User: The target is an HNH domain-containing protein from Pseudomonadota: MGLKRTEHFGVCTCCGRNTALTFHHLIPRKLHRRTAFKKKYSREELNQGIAVCRSCHNGIHDLYTEMQLAKQFASLTALLADPALQLHFAWVAKQK

The starting nanobody, numbered sequentially along its chain, is: EVQLVESGGRLVRTGGSLRLSCAASGFTISSELMGWFRQAPGKEREVVAAIDISGGTPTHASFVKGRFTISRDNAKNTVYLQMNSLKPEDTAVYYCAALRRRRSTGRRLLLYWGQGTQVTVSS

Computed backbone of the complex, before any changes:
């Protein structure tokens, strides 16, 4: 689901705050044009993502490169299981 | 050299209390996001509590239900986990963790772990 930056509010999938949401592609969009990804994934799979607040979204990209995200964290389950992200999301959950 | 050393884990009876300590060296905890994790046999590590420099409300996992409290002593560079009303399901290795940003020009966050301390709760 694509979200406009300031027009969509809801529950962040990662921290649970009810706040402004952004969209995180589970396979980062920067990689979608690469041949290896086009061969491995359908367009539908490449477009999958989650609604997350800016702080959680920033932490995902602060911790991991786009290639790491695509190879190791291409699902919500993998993101939520990662200890570094768990610590970050727990901290964000208490912010205003 | 960044180092996190947990201590205080031991055998306690159900309903008992225990305080875990995490002494940090090589960095100042007051500038970092600190947390406690636990890993029970056959399970993955899960976050228990987190605390940061902003002085905001510490975060605790829902499964602790007010029984555990994370705190810090910046003068001793130490983070604590006070554990009350312990239950057998709290049996686990408890790990201290630090999520640190190293600023030069966009350096990413790095996660550091202690060695862990065993907590065993008997009935």
């Amino acid at each position: 689901m694509g979200l406009k930056r300031t027009e969509h509010f809801g529950v962040c999938t990662c921290c649970g705050r009810n706040t402004a949401l952004t969209f995180h592609h589970l396979i980062p969009r920067k990689l979608h044009r690469r041949t290896a990804f086009k061969k491995k994934y359908s367009r539908e799979e490449l477009n999958q993502g989650i609604a997350v607040c800016r702080s959680c979204h920033n932490g995902i990209h602060d911790l991991y490169t786009e290639m790491q995200l695509a190879k190791q964290f291409a699902s919500l389950t993998a993101l939520l299981a990662d200890p570094a992200l768990q610590l970050h999301f727990a901290w964000v959950a208490k912010q205003k | 050299e960044v180092q996190l050393v947990e201590s205080g884990g031991r055998l306690v009876r159900t309903g008992g209390s225990l305080r875990l300590s995490c002494a940090a060296s090589g960095f100042t905890i007051s500038s970092e996001l600190m947390g406690w994790f636990r890993q029970a046999p056959g399970k993955e590590r899960e976050v228990v509590a987190a605390i940061d420099i902003s002085g905001g409300t510490p975060t605790h996992a829902s499964f602790v239900k007010g029984r555990f409290t994370i705190s810090r002593d910046n003068a001793k560079n130490t983070v604590y986990l006070q554990m009350n009303s312990l239950k057998p399901e709290d049996t686990a290795v408890y790990y201290c963790a630090a999520l640190r940003r190293r600023r030069s020009t966009g350096r990413r966050l790095l996660l550091y772990w202690g060695q862990g301390t065993q907590v065993t709760v008997s009935s």

Expert: Every structure and binding outcome here is computed rather than measured.

User: Does E32A+P58T+T59V+L110V impair binding of this nanobody to the target?

Expert: No, it improves predicted binding, and this variant becomes the running best. In CDR2, V59 rests against target A90 and K94 as T59 does, but cannot make threonine's hydrogen bond to the A90 backbone. Binder D52 also loses its hydrogen bond to target W91. Position 58 only grazes target K94 either way, and positions 32 and 110 have no lasting contact. A nonpolar side chain may suit position 59, but no single replacement can take the credit.

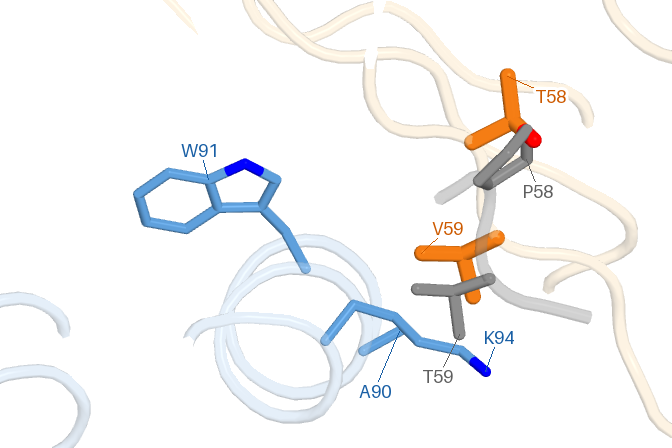
T59V and P58T are shown near target A90, W91 and K94, with old side chains in gray, new ones in orange and target residues in blue. Here and below, any dashes link polar atoms that lie close in one sampled model; the text follows the consensus of the predictions, so the two can differ.

User: Does D52V improve binding to the target?

Expert: No, it makes predicted binding worse. In the running best, D52 of CDR2 lies against target W91, while the variant has no reliable pose. Valine is branched and uncharged, so the shape or polarity of aspartate may matter beside this ring.

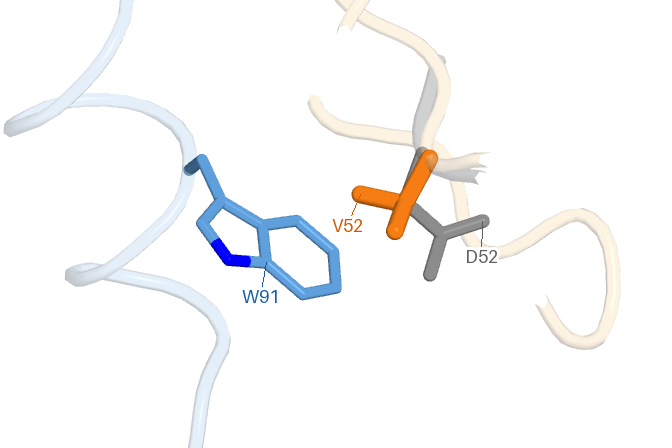
D52V is shown beside target W91.

User: What's the binding verdict on R101T+L109F?

Expert: Unfavorable: much weaker predicted binding. Both CDR3 residues engage target D62, R101 through a salt bridge and L109 through a hydrogen bond between backbones. The leucine also nestles against target D62 and L63. Threonine removes the charge and phenylalanine adds bulk, but the variant cannot be placed with confidence, and either could be responsible.

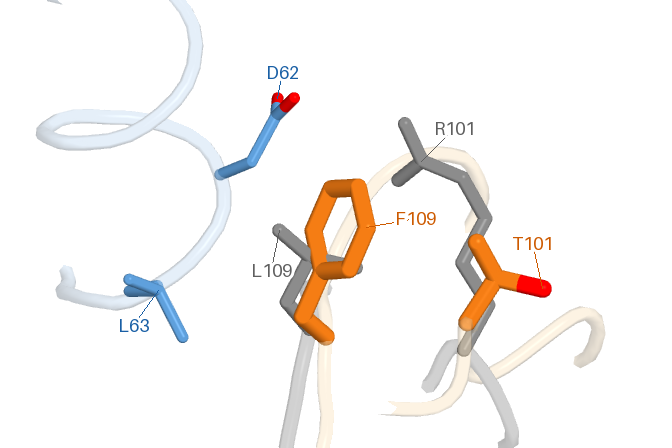
L109F and R101T are shown with target D62 and L63.

User: Is this binder improved by T58D+L109R?

Expert: It appears not; modelled binding worsens sharply, and the pose is uncertain. T58 only brushes target K94, whereas L109 sits against target D62 and L63. Arginine might seem a partner for that aspartate, but it plausibly fits poorly beside the target's leucine. T58D may also contribute.

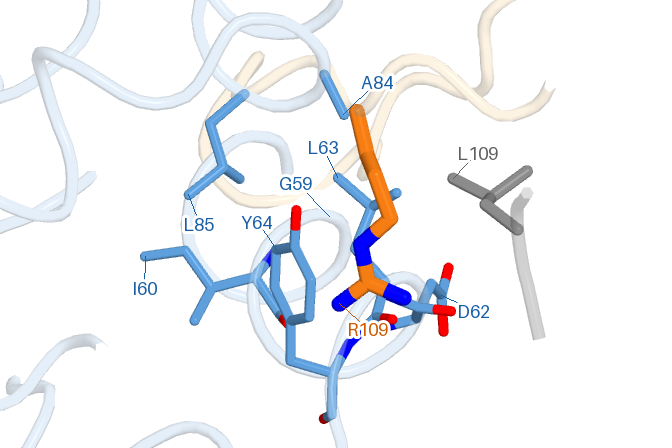
L109R is shown with the variant overlaid on the earlier design's pose, near target D62, L63, Y64 and A84.

User: If the running best acquires L109H, which direction would binding move?

Expert: Downward, the prediction says. This replacement stands alone, so position 109 itself matters. No dependable pose emerges. Histidine could in principle keep the backbone hydrogen bond to target D62, which suggests that leucine's nonpolar fit against target L63 is what goes missing.

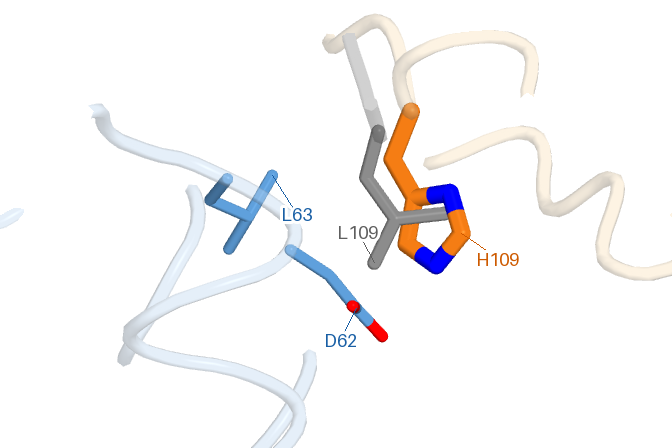
L109H is shown beside target D62 and L63.

User: Does A50W+R101N impair binding?

Expert: Yes, computed binding is impaired. A50 in CDR2 lightly touches target L87, and there may be too little room there for tryptophan. Asparagine also lacks the charge behind R101's salt bridge to target D62. The new contacts are unresolved, and the two effects cannot be separated.

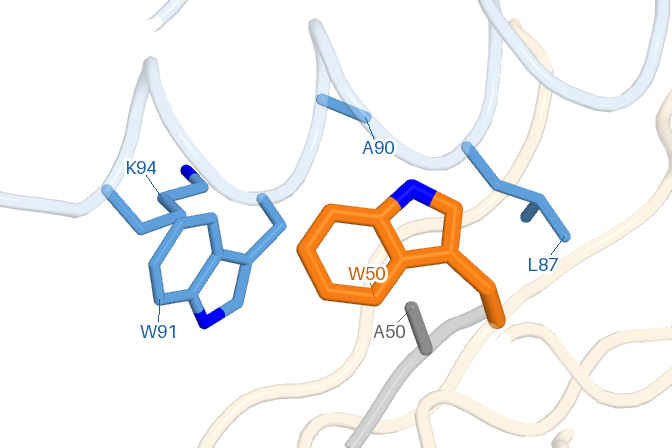
A50W is shown with target L87, A90, W91 and K94.

User: Does V59T+R102S+G106P+L109Y improve binding?

Expert: No, it is expected to bind worse, and its placement is unclear. V59T restores the starting residue beside target A90 and K94, while R102 and G106 in CDR3 have no regular contact to lose. Given the histidine result, a bulky tyrosine at 109 beside target D62 and L63 is a reasonable suspect.

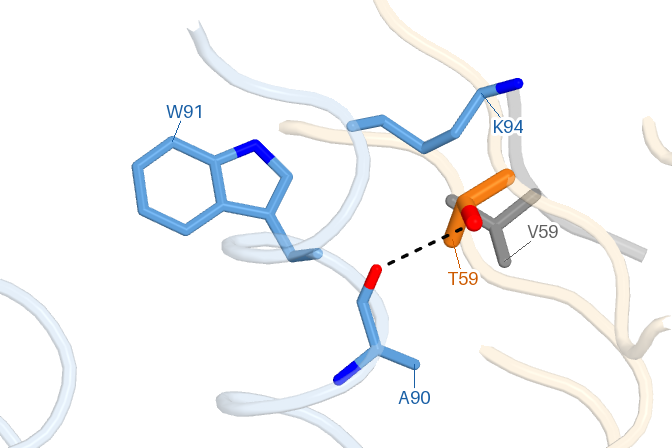
V59T is shown near target A90, W91 and K94.

User: What's the verdict on D52F+R108Y?

Expert: Unfavorable: far weaker modelled binding, with no trustworthy pose. Aromatic rings replace D52, which leans on target W91, and R108 of CDR3, which skims target D62 and T65. Either the added ring bulk or the lost charges could account for the drop.

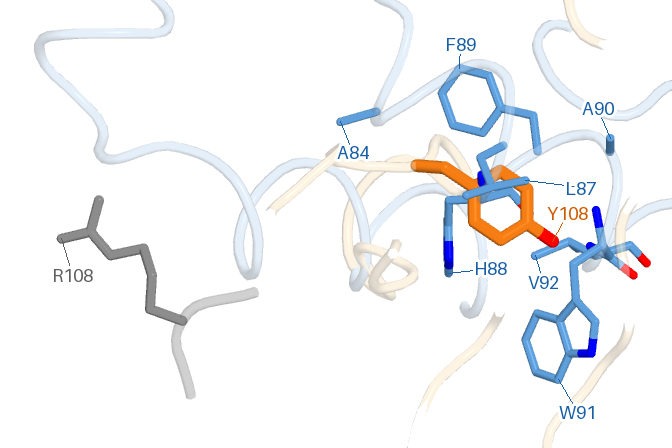
R108Y is shown with the variant superimposed on the earlier design's pose, near target L87, H88 and W91.

User: Is the binder improved by L33T?

Expert: It appears not; predicted binding worsens. L33 in CDR1 presses against target L87 and W91, a hydrophobic patch on one face of a helix. The variant's pose is unsettled, but threonine is shorter and more polar, so it probably covers that patch less well.

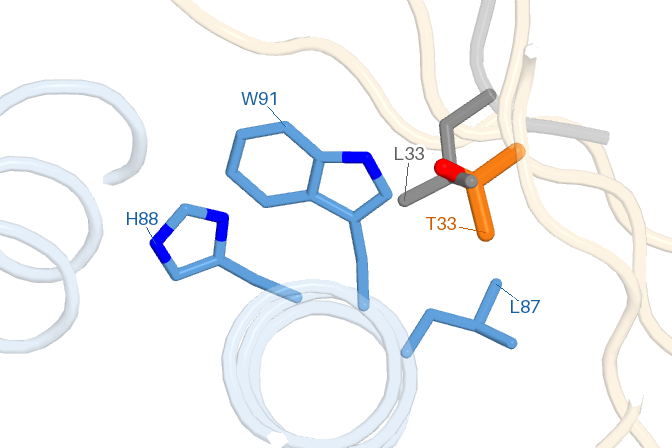
L33T is shown with target L87, H88 and W91.

User: Supposing the running best acquires R108T, which way would binding move?

Expert: Steeply downward, according to the prediction. R108 makes only glancing contact with target D62 and T65, and the variant gives no reliable pose, so the contacts do not explain so large a loss. One possibility is that a positive charge near the target's acidic D62 helps even without a salt bridge.

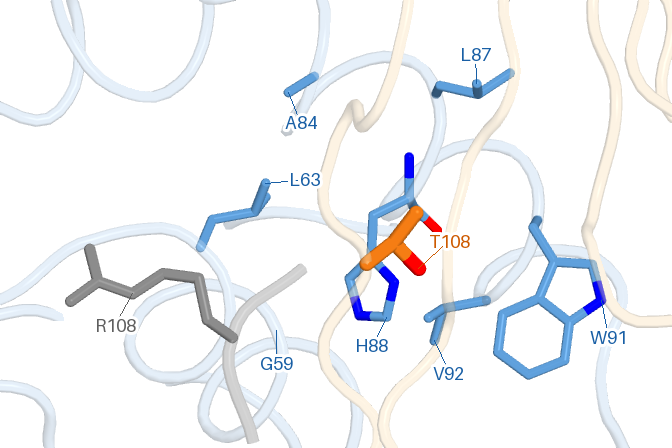
R108T is shown with the variant laid over the earlier design's pose, near target L63, L87 and H88.

User: Does D52M+R101P impair binding?

Expert: Yes, predicted binding is severely impaired, and the new contacts cannot be read. Methionine puts a longer, neutral side chain beside target W91. Proline cannot form the salt bridge to target D62 and may also distort CDR3. Each variant so far that replaces R101 fares worse, though always alongside another replacement.

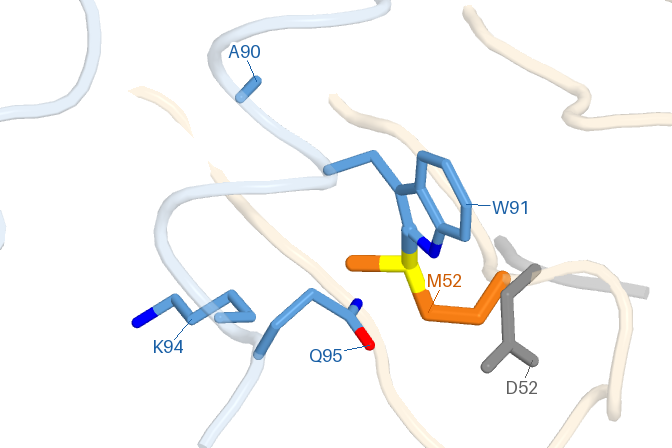
D52M is shown with target A90, W91, K94 and Q95.

User: Does G56D+V59T+R100A+G106P improve binding?

Expert: No, it's predicted to be roughly neutral, so the running best stays as it is. Binder positions 56, 100 and 106 have no persistent contact before or after, and T59 meets target A90 and K94 as valine does. Since V59T and G106P are tolerated here, the earlier loss involving them more likely comes from L109Y or R102S.

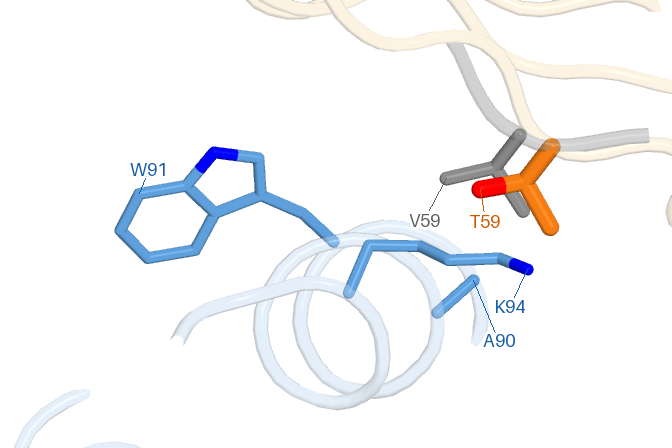
V59T is shown beside target A90, W91 and K94.

User: What's the binding verdict on T58N+R108P?

Expert: Unfavorable: much weaker computed binding, without a clear pose. Both original residues touch the target only lightly, T58 at K94 and R108 at D62 and T65. Losing the arginine is already costly in R108T, and proline also restricts the backbone, so R108P seems the likelier cause.

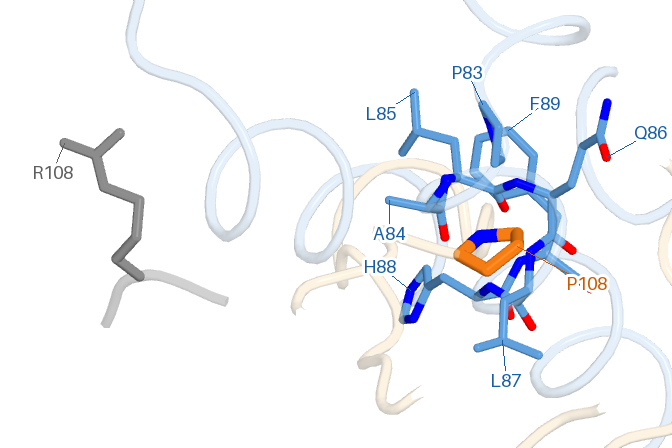
R108P is shown with the variant overlaid on the earlier design's pose, near target A84, L87 and H88.

User: Is the binder improved by D52E+R101K+R108Y+L109N?

Expert: It appears not; predicted binding falls a long way, and the pose is undetermined. D52E and R101K keep their charges but alter the reach toward target W91 and D62, respectively. R108Y and L109N remove a charge and a hydrophobic side chain near target D62 and L63, at positions already sensitive to single replacements. Whether the conservative pair alone is tolerated remains open.

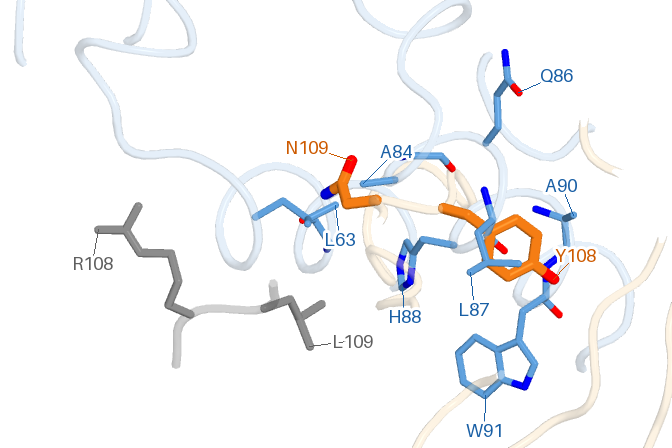
L109N and R108Y are shown with the variant superimposed on the earlier design's pose, near target L63, A84, L87 and H88.

User: If the running best takes on V59I+L99P, where would binding go?

Expert: Far downward, in the prediction. Isoleucine adds a little bulk beside target A90 and K94. Proline replaces a CDR3 leucine that rests on target H88, and it could reshape the loop leading to binder R101. That looks the more disruptive change, but it is not isolated and no firm pose confirms it.

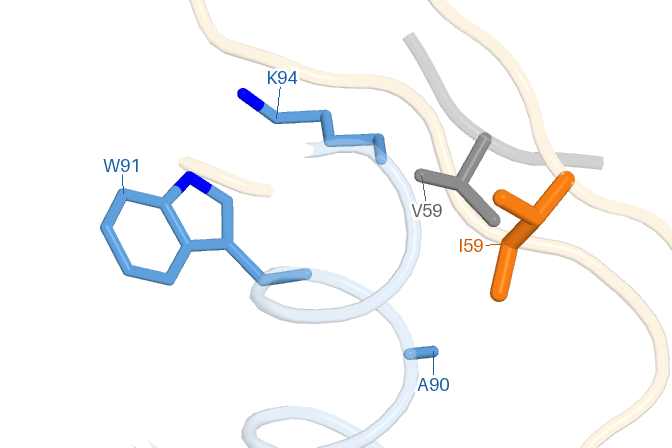
V59I is shown with target A90, W91 and K94.

User: Does R107S+L111N impair binding?

Expert: Yes, modelled binding is impaired. In CDR3, R107 only just reaches target D62, while L111 covers target P83 and A84. The variant's geometry is uncertain, but polar asparagine is plausibly a poor match for those small nonpolar residues. The share due to R107S is unknown.

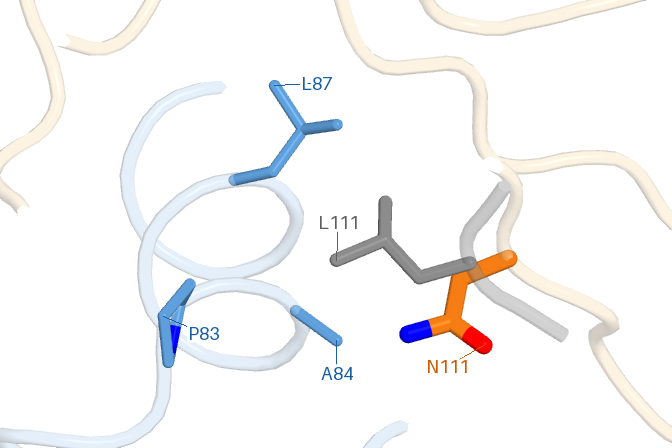
L111N is shown near target P83, A84 and L87.

User: Does R107G improve binding to the target?

Expert: Yes, predicted binding improves greatly, and this variant becomes the running best. Glycine gives up R107's faint contact with target D62 and makes no steady one of its own. Its neighbor R108, however, now lies against target L63 and hydrogen-bonds to the backbone of target Y64. Glycine's flexibility, or relief from adjacent positive charges, may let the loop seat R108 better.

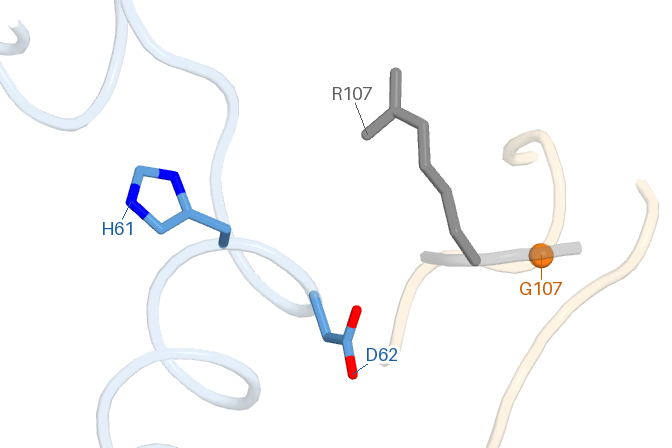
R107G is shown with target H61 and D62.

User: What's the verdict on L33K+G35Y+L109D+V110I?

Expert: Unfavorable: far weaker predicted binding, in a different pose. K33 hydrogen-bonds to target H88 in place of leucine's contact with target L87 and W91. In CDR1, Y35 meets target L63 and A84, whereas glycine only brushes target L87. D109 still touches target D62, but loses the backbone hydrogen bond and the contact with target L63, and brings like charges together. Position 110 remains without steady contact. Repulsion and lost hydrophobic cover probably outweigh the new interactions.

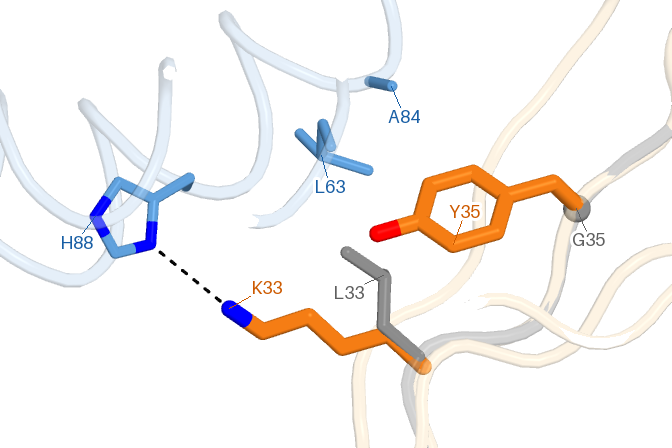
L33K and G35Y are shown with the old binder overlaid on the new pose, near target L63, A84 and H88.

User: Is this binder improved by I53R+T58I?

Expert: It appears so; computed binding is stronger, and both replacements join the running best. Position 53 has no stable contact with either side chain, and I58 grazes target K94 just as threonine does. The gains appear elsewhere: binder V47 settles against target Q86 and L87, and binder T57 against target W91. A subtle shift around CDR2 is possible, but the replaced residues' own contacts do not explain the result, and neither can be credited alone.

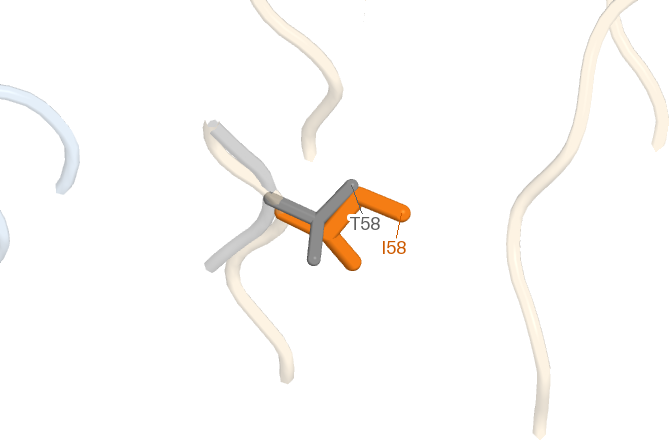
T58I is shown with no target residue near enough to be drawn.

User: Which design is best overall, and what does this target want from a binder?

Expert: The best carries E32A+I53R+P58I+T59V+R107G+L110V relative to the start. It is predicted to bind far better, with a confidently modelled interface. Its sequence is: EVQLVESGGRLVRTGGSLRLSCAASGFTISSALMGWFRQAPGKEREVVAAIDRSGGTIVHASFVKGRFTISRDNAKNTVYLQMNSLKPEDTAVYYCAALRRRRSTGGRLVLYWGQGTQVTVSS

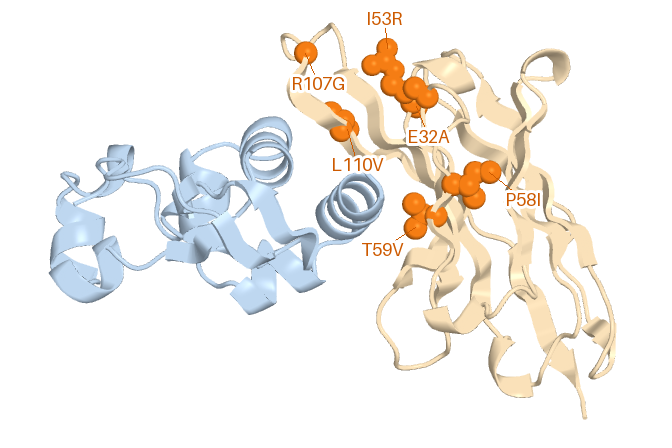
The whole final complex is shown with the target in pale blue, the binder in pale orange and side chains that differ from the start as orange spheres.

The predictions favor mostly nonpolar cover along the target's helical stretch from P83 to K94. Binder L33 lies on L87 and W91, L99 on H88, and L111 on P83 and A84, while framework residues F37, V47 and W113 together cover target P83, Q86 and L87. Binder T57 and V59 meet the end around target A90, W91 and K94, and threonine also seems acceptable at 59. Aspartate is favored at binder position 52, where it again hydrogen-bonds to target W91 in the final design.

Around target D62 and L63, the predictions favor positive charge beside a hydrophobic side chain. Binder R101 supplies the salt bridge, and L109 combines a backbone hydrogen bond with close side-chain contact. Binder R108 rests on target L63, with its hydrogen bond going to the backbone of target H61 in the final design. Glycine is preferred to arginine next door at 107.

The changes to avoid, on these predictions, are polar replacements at binder position 33 and probably 111, charged, polar or aromatic ones at 109, and the loss of D52, R108 or probably R101. Proline at 99, 101 or 108 also looks risky, although it appears only in combinations. The predictions favor keeping these contact residues and varying the loop positions around them.